Biochemist: The target is a DUF6879 domain-containing protein from Actinomycetes, and the site is a helical patch on its surface. Our binder is a nanobody, numbered sequentially.

The target sequence: MGTPLTDDEFADQLRMFDHTAFRLELQPAYLEPSEHDTVAKFLAGSPEPPTQVPGLAAWFEQIAELTQQGKRIERVRVHEDPPTDYQRWERWIGRWNVEAGEEIHYLTRARAHEIGLLPAAGNVDWWLLDSSRLIMMRFDEVGHRISNELVTDPATVVQACAWRDLAVHYAAPTNARSAAA

The starting nanobody: QVQLVESGGGLVQAGGSLRLSCAVSGRTDGIVGSGWFRQAPGKEREFVATIFRRLGTTLYADSVKGRFTISRDTAKNMVFLQMNSLKIEDTALYYCAVLLRPYYTGLDDPSRYEYWGQGTQVTVSS

In silico complex, binder last:
Amino acid sequence: MGTPLTDDEFADQLRMFDHTAFRLELQPAYLEPSEHDTVAKFLAGSPEPPTQVPGLAAWFEQIAELTQQGKRIERVRVHEDPPTDYQRWERWIGRWNVEAGEEIHYLTRARAHEIGLLPAAGNVDWWLLDSSRLIMMRFDEVGHRISNELVTDPATVVQACAWRDLAVHYAAPTNARSAAA
Amino acid sequence: QVQLVESGGGLVQAGGSLRLSCAVSGRTDGIVGSGWFRQAPGKEREFVATIFRRLGTTLYADSVKGRFTISRDTAKNMVFLQMNSLKIEDTALYYCAVLLRPYYTGLDDPSRYEYWGQGTQVTVSS
């Protein structure tokens, strides 16, 4: 059973982890109010620099601070093929996340089913913090965030670690990373 | 154990410009960001701007956006506020403040800033 988190408590969890944070992204689009205008500008062919969008700039600053401290922030984005309009924007913006220090990997939804991640992992996004606790993030069918819940149940956490390892393994080219070993 | 000293205040005509400086000394290695607040007589302390240390990300109050620019010189431990197109309502005592805790939201809340300077007066005349 999860403990509901306010937006401030959720933000505190993301700034206070000790070593690693991993996010699984499963929704085809997110209706985040702070992104609405910048996504619309991108789709209209007039993208703005994301360093000028306060919520994105703050996130990049947070990533840079955490990675300077030796912490790791990683995510796997499960995308449609072809990608949704939102996912096209995510692919464009992701270079700024990566430049700030975030590790971002992509899987197609079809590939996620082939490797056994889906449907087993369900349709809820999550952050796995320090391999020890989850923030489960529920969205409605149009991408509005409904709730955030902190989960520390050991069986649930162990399962999420396994899903993370599976997702990362198949989303990153193993041969390219391990060629020198 | 951080000391902040503001300078550069003064009297200026509306439409003019002024540049404030903040010298930061002491144990500076834990500072995550630096900001400016202001307080007019009879009013609460009001957020003006913050700059973060890693990427130089800036945040501004809506009332000063486009007119004020926060910047820094990390080698000299200095923080600056360039104020252009000054208005009578910009008249206030301006304070420099520092963040030691890595907050990235709610930065208009003075309680998030641990150390403060004594302030420098800016007076804008018609």

How do they meet?

Structural biologist: Mainly through the binder's CDR2 loop, around target Glu61 and Glu65, with help from CDR3. All structures and binding outcomes here are computed, not measured. Swapped residues are always the binder's, and the residues they touch are the target's.

Biochemist: Take Phe52 to Lys, Leu55 to Tyr and Thr57 to Ser in CDR2, with Tyr104 to Phe in CDR3. All the originals touch target Glu61.

Structural biologist: Predicted binding is much weaker. No reliable pose emerges, so the individual swaps can't be judged.

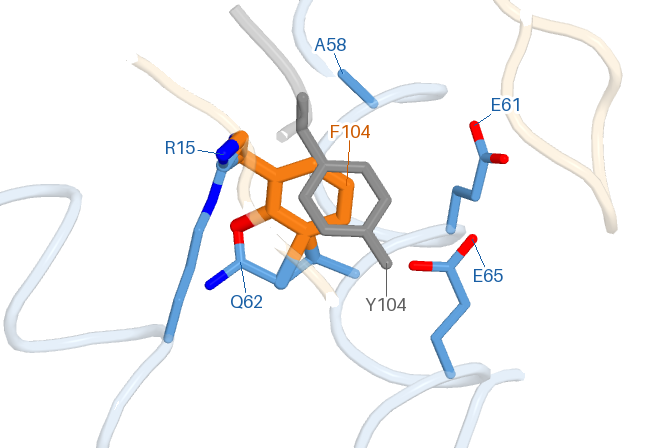
Tyr104 to Phe near target Glu61 and Gln62, with old side chains gray, new ones orange and target residues blue. Throughout, dashed lines are the polar contacts of just the one model drawn; a bond that most other predictions lack is treated as absent in the text.

Biochemist: What about Arg54 to Asn and Leu55 to His? Arg54 forms a salt bridge with target Glu65, and Leu55 rests against Phe60, Glu61 and Ala64.

Structural biologist: This variant is expected to be a far weaker binder. Its placement is uncertain, but losing a charge pair and a greasy side chain together could explain that.

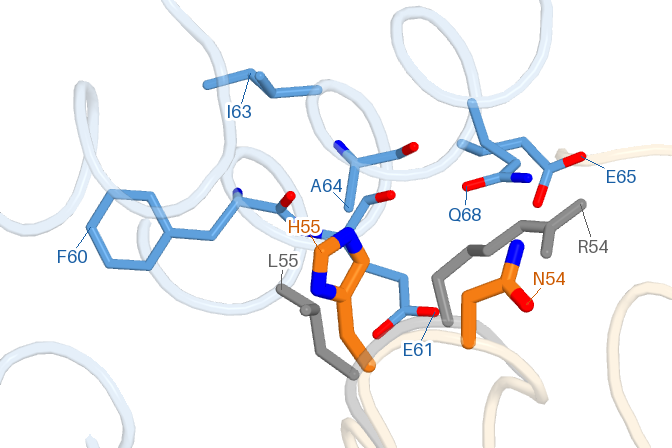
Arg54 to Asn and Leu55 to His, overlaid on the earlier pose by target Phe60, Glu61 and Glu65.

Biochemist: And Phe52 to His, against target Glu61, with Arg54 to Lys, at Glu65?

Structural biologist: The pair is predicted to be severely damaging, with no dependable pose. Lysine keeps the charge, which evidently isn't enough alongside His52.

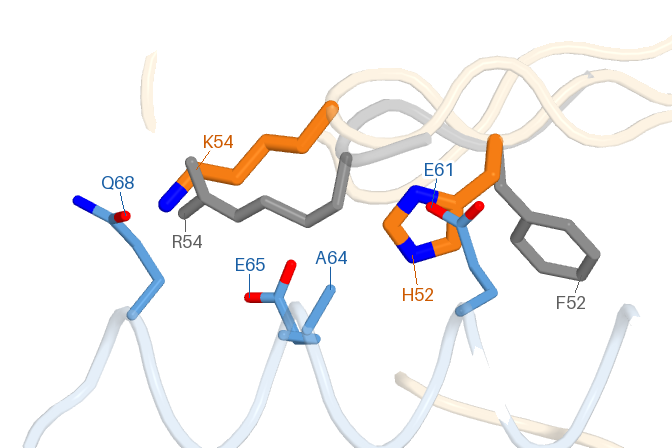
Arg54 to Lys and Phe52 to His, overlaid on the earlier pose by target Glu61 and Glu65.

Biochemist: Suppose Leu55 to Phe, by target Phe60 and Ala64, accompanies Tyr104 to Phe, by Glu61 and Gln62.

Structural biologist: That is predicted to diminish binding greatly. The model can't settle on a pose; perhaps a ring is too bulky at 55.

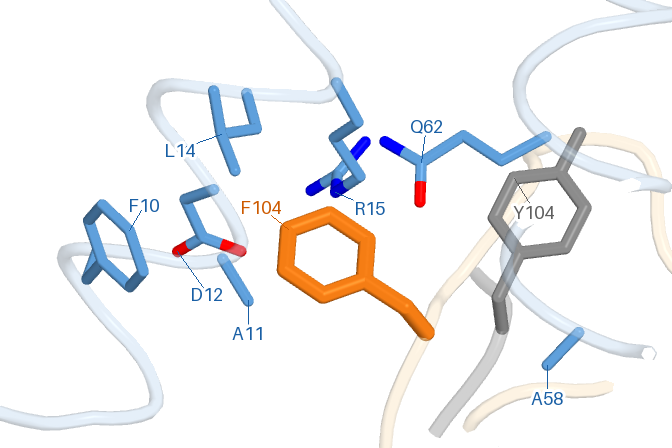
Tyr104 to Phe, overlaid on the earlier pose near target Arg15, Ala58 and Gln62.

Biochemist: And Leu55 to Phe with Tyr103 to Asp? Tyr103 leans on target Arg15.

Structural biologist: Again predicted binding is far weaker, without a trustworthy pose. Aspartate could in principle pair with arginine, but nothing here supports that.

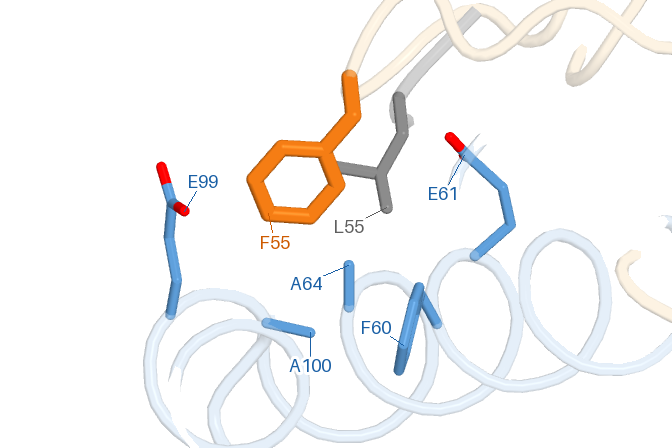
Leu55 to Phe beside target Phe60, Glu61 and Ala64.

Biochemist: How about Tyr103 to Phe and Tyr104 to Phe, removing the hydroxyls from rings that touch target Arg15, Glu61 and Gln62?

Structural biologist: This is predicted to be advantageous and becomes the best design so far. The pose shifts: Phe104 lies against target Ala11, Ala58, Trp59 and Gln62, while Phe103 only grazes Ala58. Binder Phe52 gains Ala57 and Ala58, though Thr57 loses its hydrogen bonds to Glu61. Less polar rings probably suit this nonpolar patch, which casts suspicion on Phe104's earlier companion swaps.

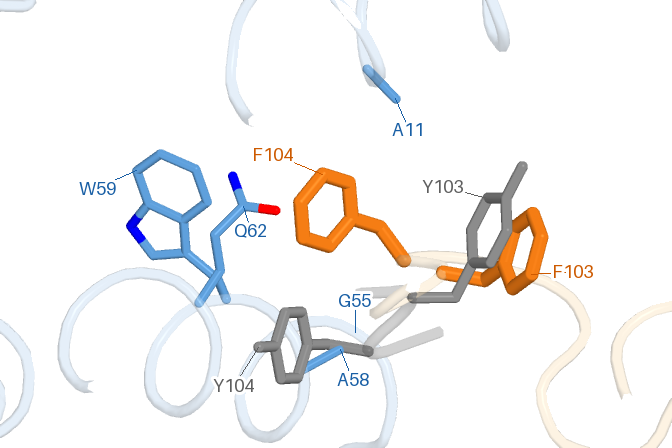
Tyr103 to Phe and Tyr104 to Phe near target Ala58 and Trp59, with the old binder overlaid on the new pose.

Biochemist: From there, what of Leu55 to Ser and Pro102 to Thr? Leu55 still covers target Phe60 and Ala64; Pro102 touches Arg15 and Gln62.

Structural biologist: Expect a much weaker binder. Ser55 hydrogen-bonds to Glu61 and Thr102 to Gln62, but these bonds apparently don't repay the lost packing.

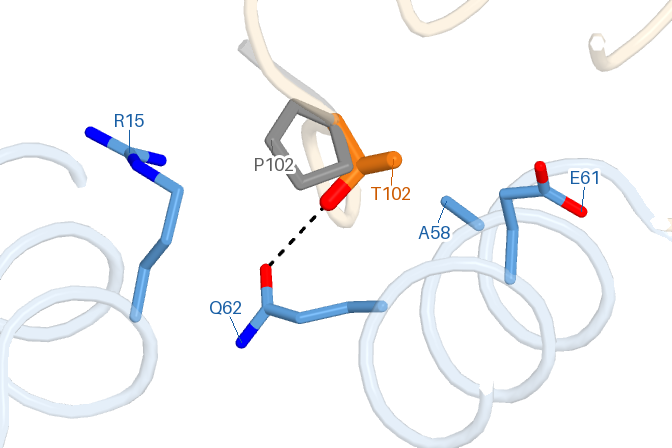
Pro102 to Thr among target Arg15, Glu61 and Gln62.

Biochemist: Consider Arg53 to Gly, Leu59 to Phe, Arg101 to Lys and Phe103 to His. The arginines pair with target Glu65 and Asp12 respectively, Leu59 touches Gln52, Pro54 and Ala57, and Phe103 brushes Ala58.

Structural biologist: Together they are predicted to diminish binding sharply. No pose is convincing, though removing Arg53's salt bridge may contribute.

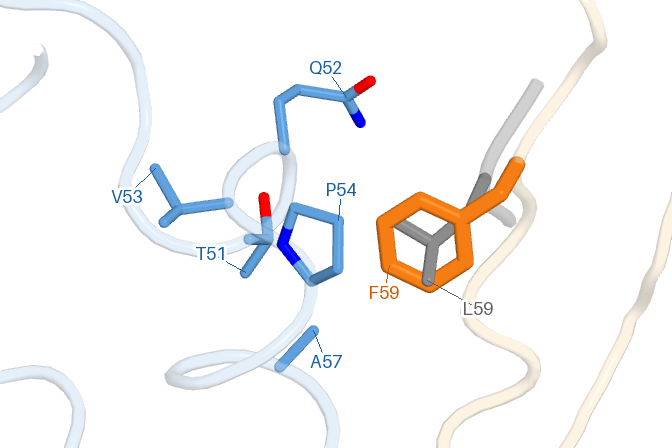
Leu59 to Phe near target Gln52, Pro54 and Ala57.

Biochemist: What if Phe52 goes to Val and Phe104 to Ile? Both rings touch target Ala58, and Phe104 also meets Trp59.

Structural biologist: Predicted binding is far weaker. Val52 keeps only Glu61, and Ile104 just skims Gly55 and Ala58. These smaller, beta-branched side chains probably fill the space poorly, even with binder Leu107 now reaching Ala57 and Ala58.

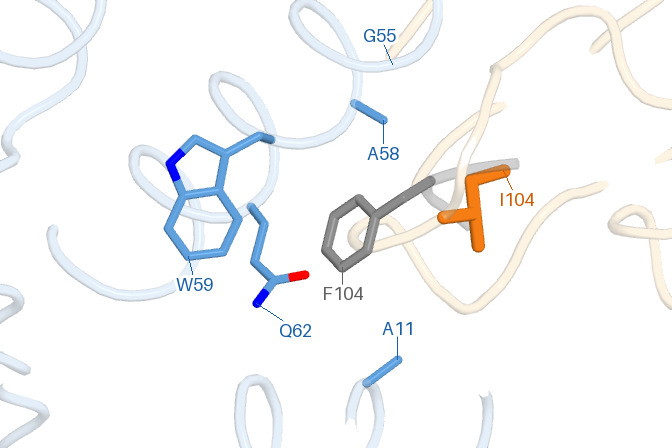
Phe104 to Ile near target Gly55, Ala58 and Trp59.

Biochemist: Then Phe52 to Arg, over target Ala57, Ala58 and Glu61, with Arg112 to Asn, where the arginine pairs with Asp8?

Structural biologist: They are predicted to be highly damaging, leaving the pose unresolved. Despite nearby Glu61, a charge may sit badly over the alanines.

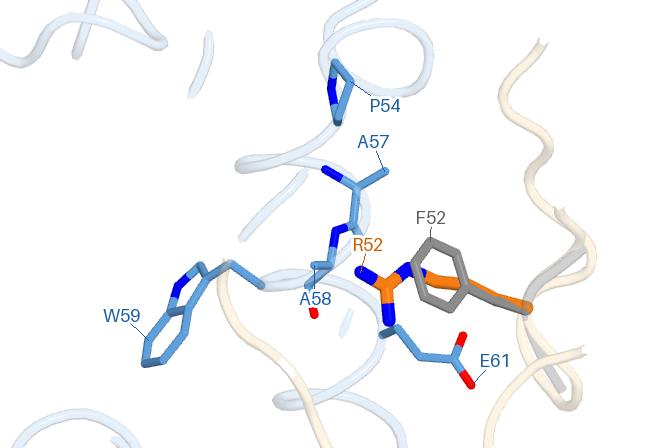
Phe52 to Arg, overlaid on the earlier pose by target Ala57, Ala58 and Glu61.

Biochemist: Now Val32 to Pro in CDR1, Gly56 to Asp, Thr58 to Leu and Arg112 to Gly. Val32 and Gly56 graze target Glu61, Thr58 grazes Thr51, and Arg112 bridges to Asp8.

Structural biologist: The variant is expected to be a weaker binder. Pro32 meets Glu65 and Leu58 makes a backbone hydrogen bond with Gln52, but the Asp8 bridge disappears and binder Phe52 leaves the alanines. Asp56 may also be repelled by Glu61.

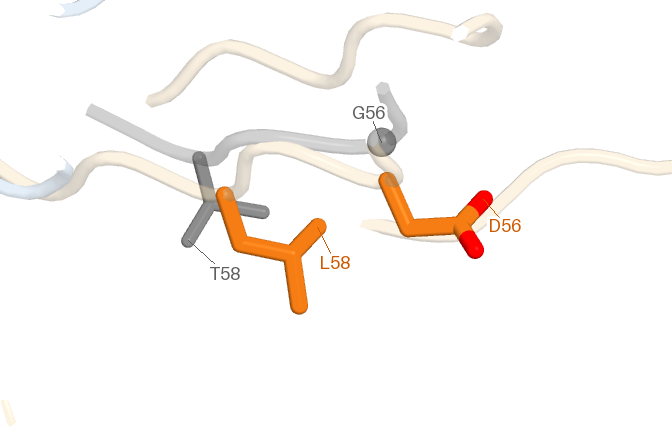
Thr58 to Leu and Gly56 to Asp, with no target residue near enough to draw.

Biochemist: And Arg101 to Gly with Arg112 to Lys? Arg101 pairs with target Asp12 while lying against the like-charged Arg15; Arg112 pairs with Asp8.

Structural biologist: Predicted binding is much weaker. Gly101 scarcely reaches Arg15, and Lys112 holds no lasting contact. Losing both salt bridges probably outweighs any relief of repulsion.

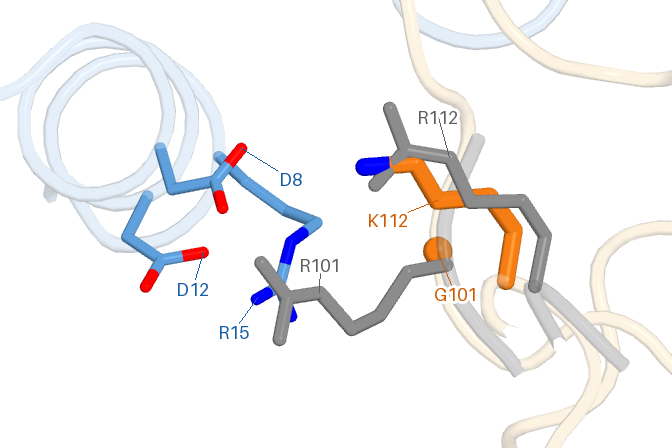
Arg101 to Gly and Arg112 to Lys near target Asp8, Asp12 and Arg15.

Biochemist: What about Leu55 to Met, at target Phe60 and Ala64, and Phe104 to Glu, at Ala58 and Trp59?

Structural biologist: That is predicted to diminish binding. Met55 reaches Ala100 but loses Phe60. Glu104 touches Trp59 and bonds backbone to backbone with Gly55, yet a carboxylate probably suits this nonpolar spot poorly.

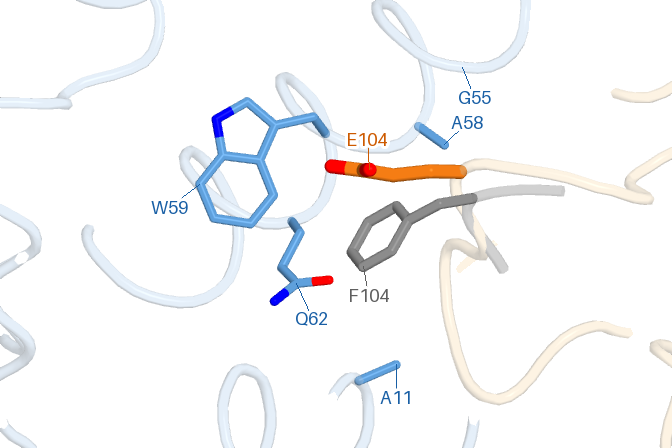
Phe104 to Glu near target Gly55, Ala58 and Trp59.

Biochemist: Take Arg54 to Trp, Gly56 to Leu, Arg101 to Ser and Leu107 to Val. The originals touch target Glu65, Glu61, Asp12 and Pro54, respectively.

Structural biologist: This should be a far weaker binder, by prediction. No credible pose appears, plausibly because neither arginine remains to pair with its acid.

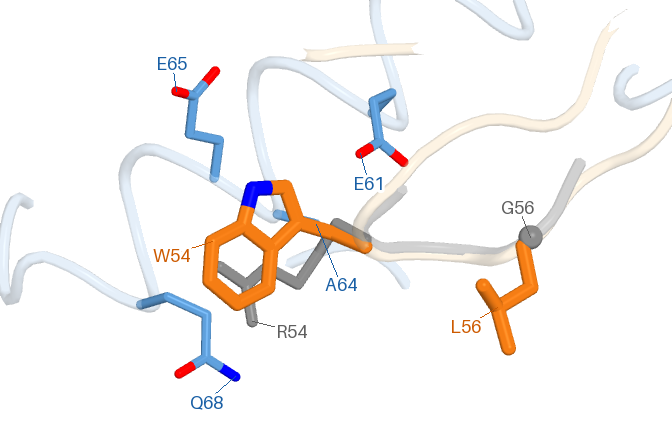
Arg54 to Trp and Gly56 to Leu near target Glu61, Ala64 and Glu65.

Biochemist: How about Pro102 to Phe, beside target Arg15 and Gln62, with Arg112 to Lys, opposite Asp8?

Structural biologist: The pair is predicted to boost binding, giving a new best design so far. Phe102 spreads across Ala58, Glu61, Gln62 and Glu65 and makes a backbone hydrogen bond with Arg15. Binder Gly56 and Thr57 gain hydrogen bonds to Glu61. Lys112 has no stable partner, so the ring's broader packing is the likelier cause. The Asp8 bridge looks dispensable, which points to Gly101 in the earlier Lys112 variant.

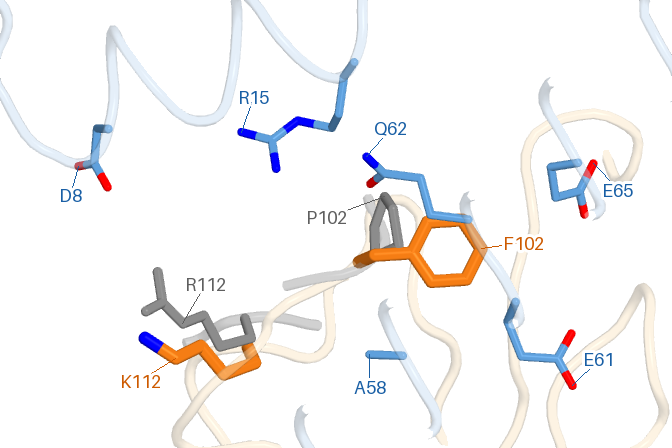
Pro102 to Phe and Arg112 to Lys, with target Asp8, Arg15, Glu61 and Gln62.

Biochemist: On that design, consider Val32 to Arg, Phe52 to His, Arg54 to Asn and Phe104 to Asn. Val32 grazes target Glu65, Arg54 bridges to it, and both rings touch Ala58.

Structural biologist: These are predicted to be very damaging. Arg32 takes over the Glu65 bridge and Asn54 hydrogen-bonds to Glu61, but His52 loses Ala58 and Asn104 has no steady partner. Polar contacts seemingly can't replace the nonpolar packing.

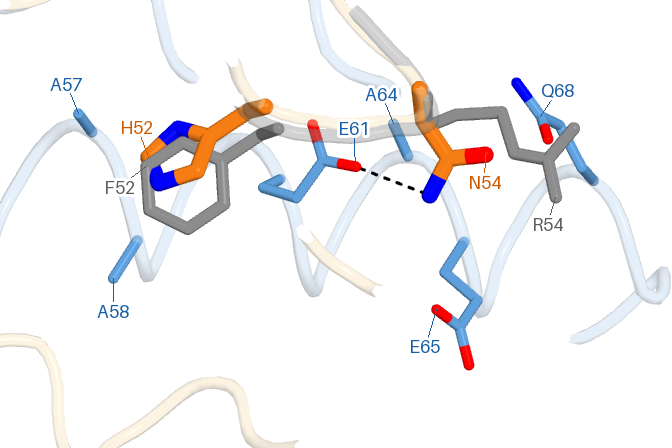
Arg54 to Asn and Phe52 to His near target Ala57, Glu61 and Glu65.

Biochemist: And Gly33 to Gln, Thr57 to Ile, Phe104 to Leu and Asp108 to Leu? Thr57 touches target Thr51 and hydrogen-bonds to Glu61, Phe104 sits on Ala58 and Trp59, and the others make no lasting contact.

Structural biologist: Predicted binding is stronger, so this becomes the best design so far. Ile57 adds Ala57 and Phe60 while keeping the backbone bond to Glu61. Leu104 retains Ala58 and Trp59, Leu108 reaches Pro54, and Gln33 stays uninvolved. Wider hydrophobic coverage probably helps, though no swap is isolated.

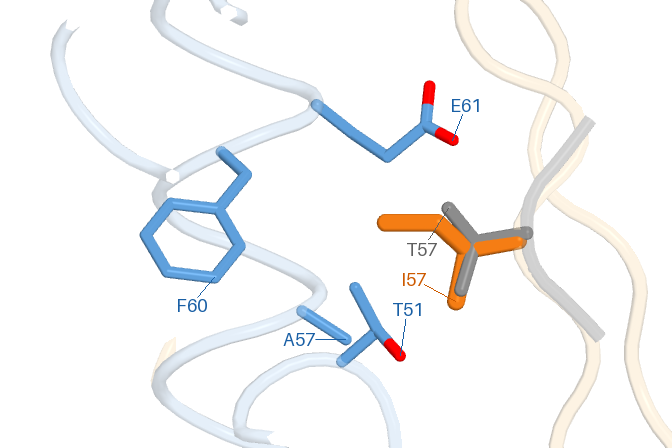
Thr57 to Ile among target Thr51, Ala57, Phe60 and Glu61.

Biochemist: What of Arg54 to Thr, Ile57 to Thr, Leu104 to Phe and Leu108 to Tyr? These positions meet target Glu65, Phe60, Trp59 and Pro54, respectively.

Structural biologist: That variant is expected to be a weaker binder. Thr54 trades the salt bridge for hydrogen bonds to Glu61 and Glu65, and Thr57 keeps only Thr51. Phe104 and Tyr108 preserve their positions' contacts, so the CDR2 swaps are the likelier cause.

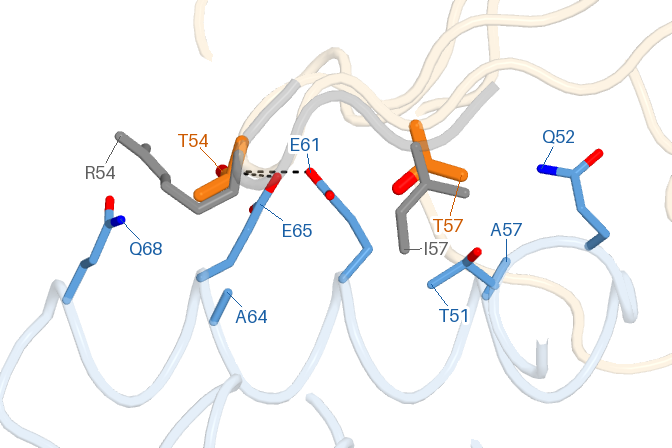
Arg54 to Thr and Ile57 to Thr near target Thr51, Glu61 and Glu65.

Biochemist: Which design is best overall?

Structural biologist: The one carrying Gln33, Ile57, Phe102, Phe103, Leu104, Leu108 and Lys112. Its predicted binding is far stronger than the starting nanobody's, and its interface is modelled with confidence.

Its sequence: QVQLVESGGGLVQAGGSLRLSCAVSGRTDGIVQSGWFRQAPGKEREFVATIFRRLGITLYADSVKGRFTISRDTAKNMVFLQMNSLKIEDTALYYCAVLLRFFLTGLLDPSKYEYWGQGTQVTVSS

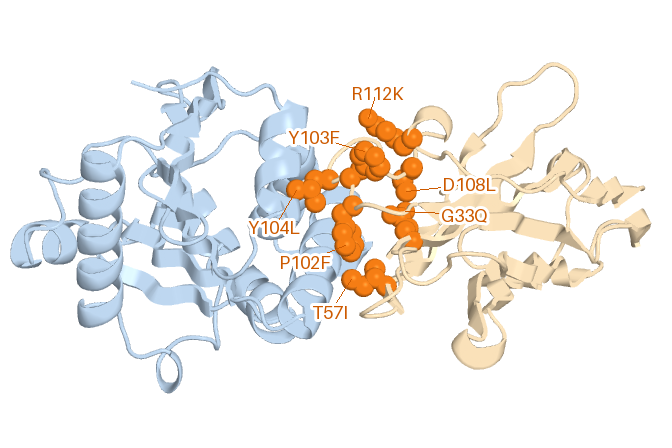
The final complex, target pale blue and binder pale orange, with side chains that differ from the start as orange spheres.

Biochemist: So what does this target want?

Structural biologist: The predictions favor hydrophobic packing bordered by salt bridges. In the binder's CDR2, that means Phe52 over target Ala57 and Ala58, Leu55 and Ile57 against Phe60, and backbone hydrogen bonds from positions 54 to 57 to Glu61. Binder Arg53 and Arg54 pair with target Glu65, and Arg101 with Asp12. In CDR3 they favor a ring at 102 along target Glu61 and Gln62, and leucine or phenylalanine at 104 on Ala58 and Trp59. Binder leucines at 59, 107 and 108 cover target Pro54.

They disfavor replacing Phe52, Leu55 or those three arginines, putting Glu, Asn or Ile at 104, and exchanging packing for polar contacts. Since the swaps always come in groups, each positional preference remains an inference.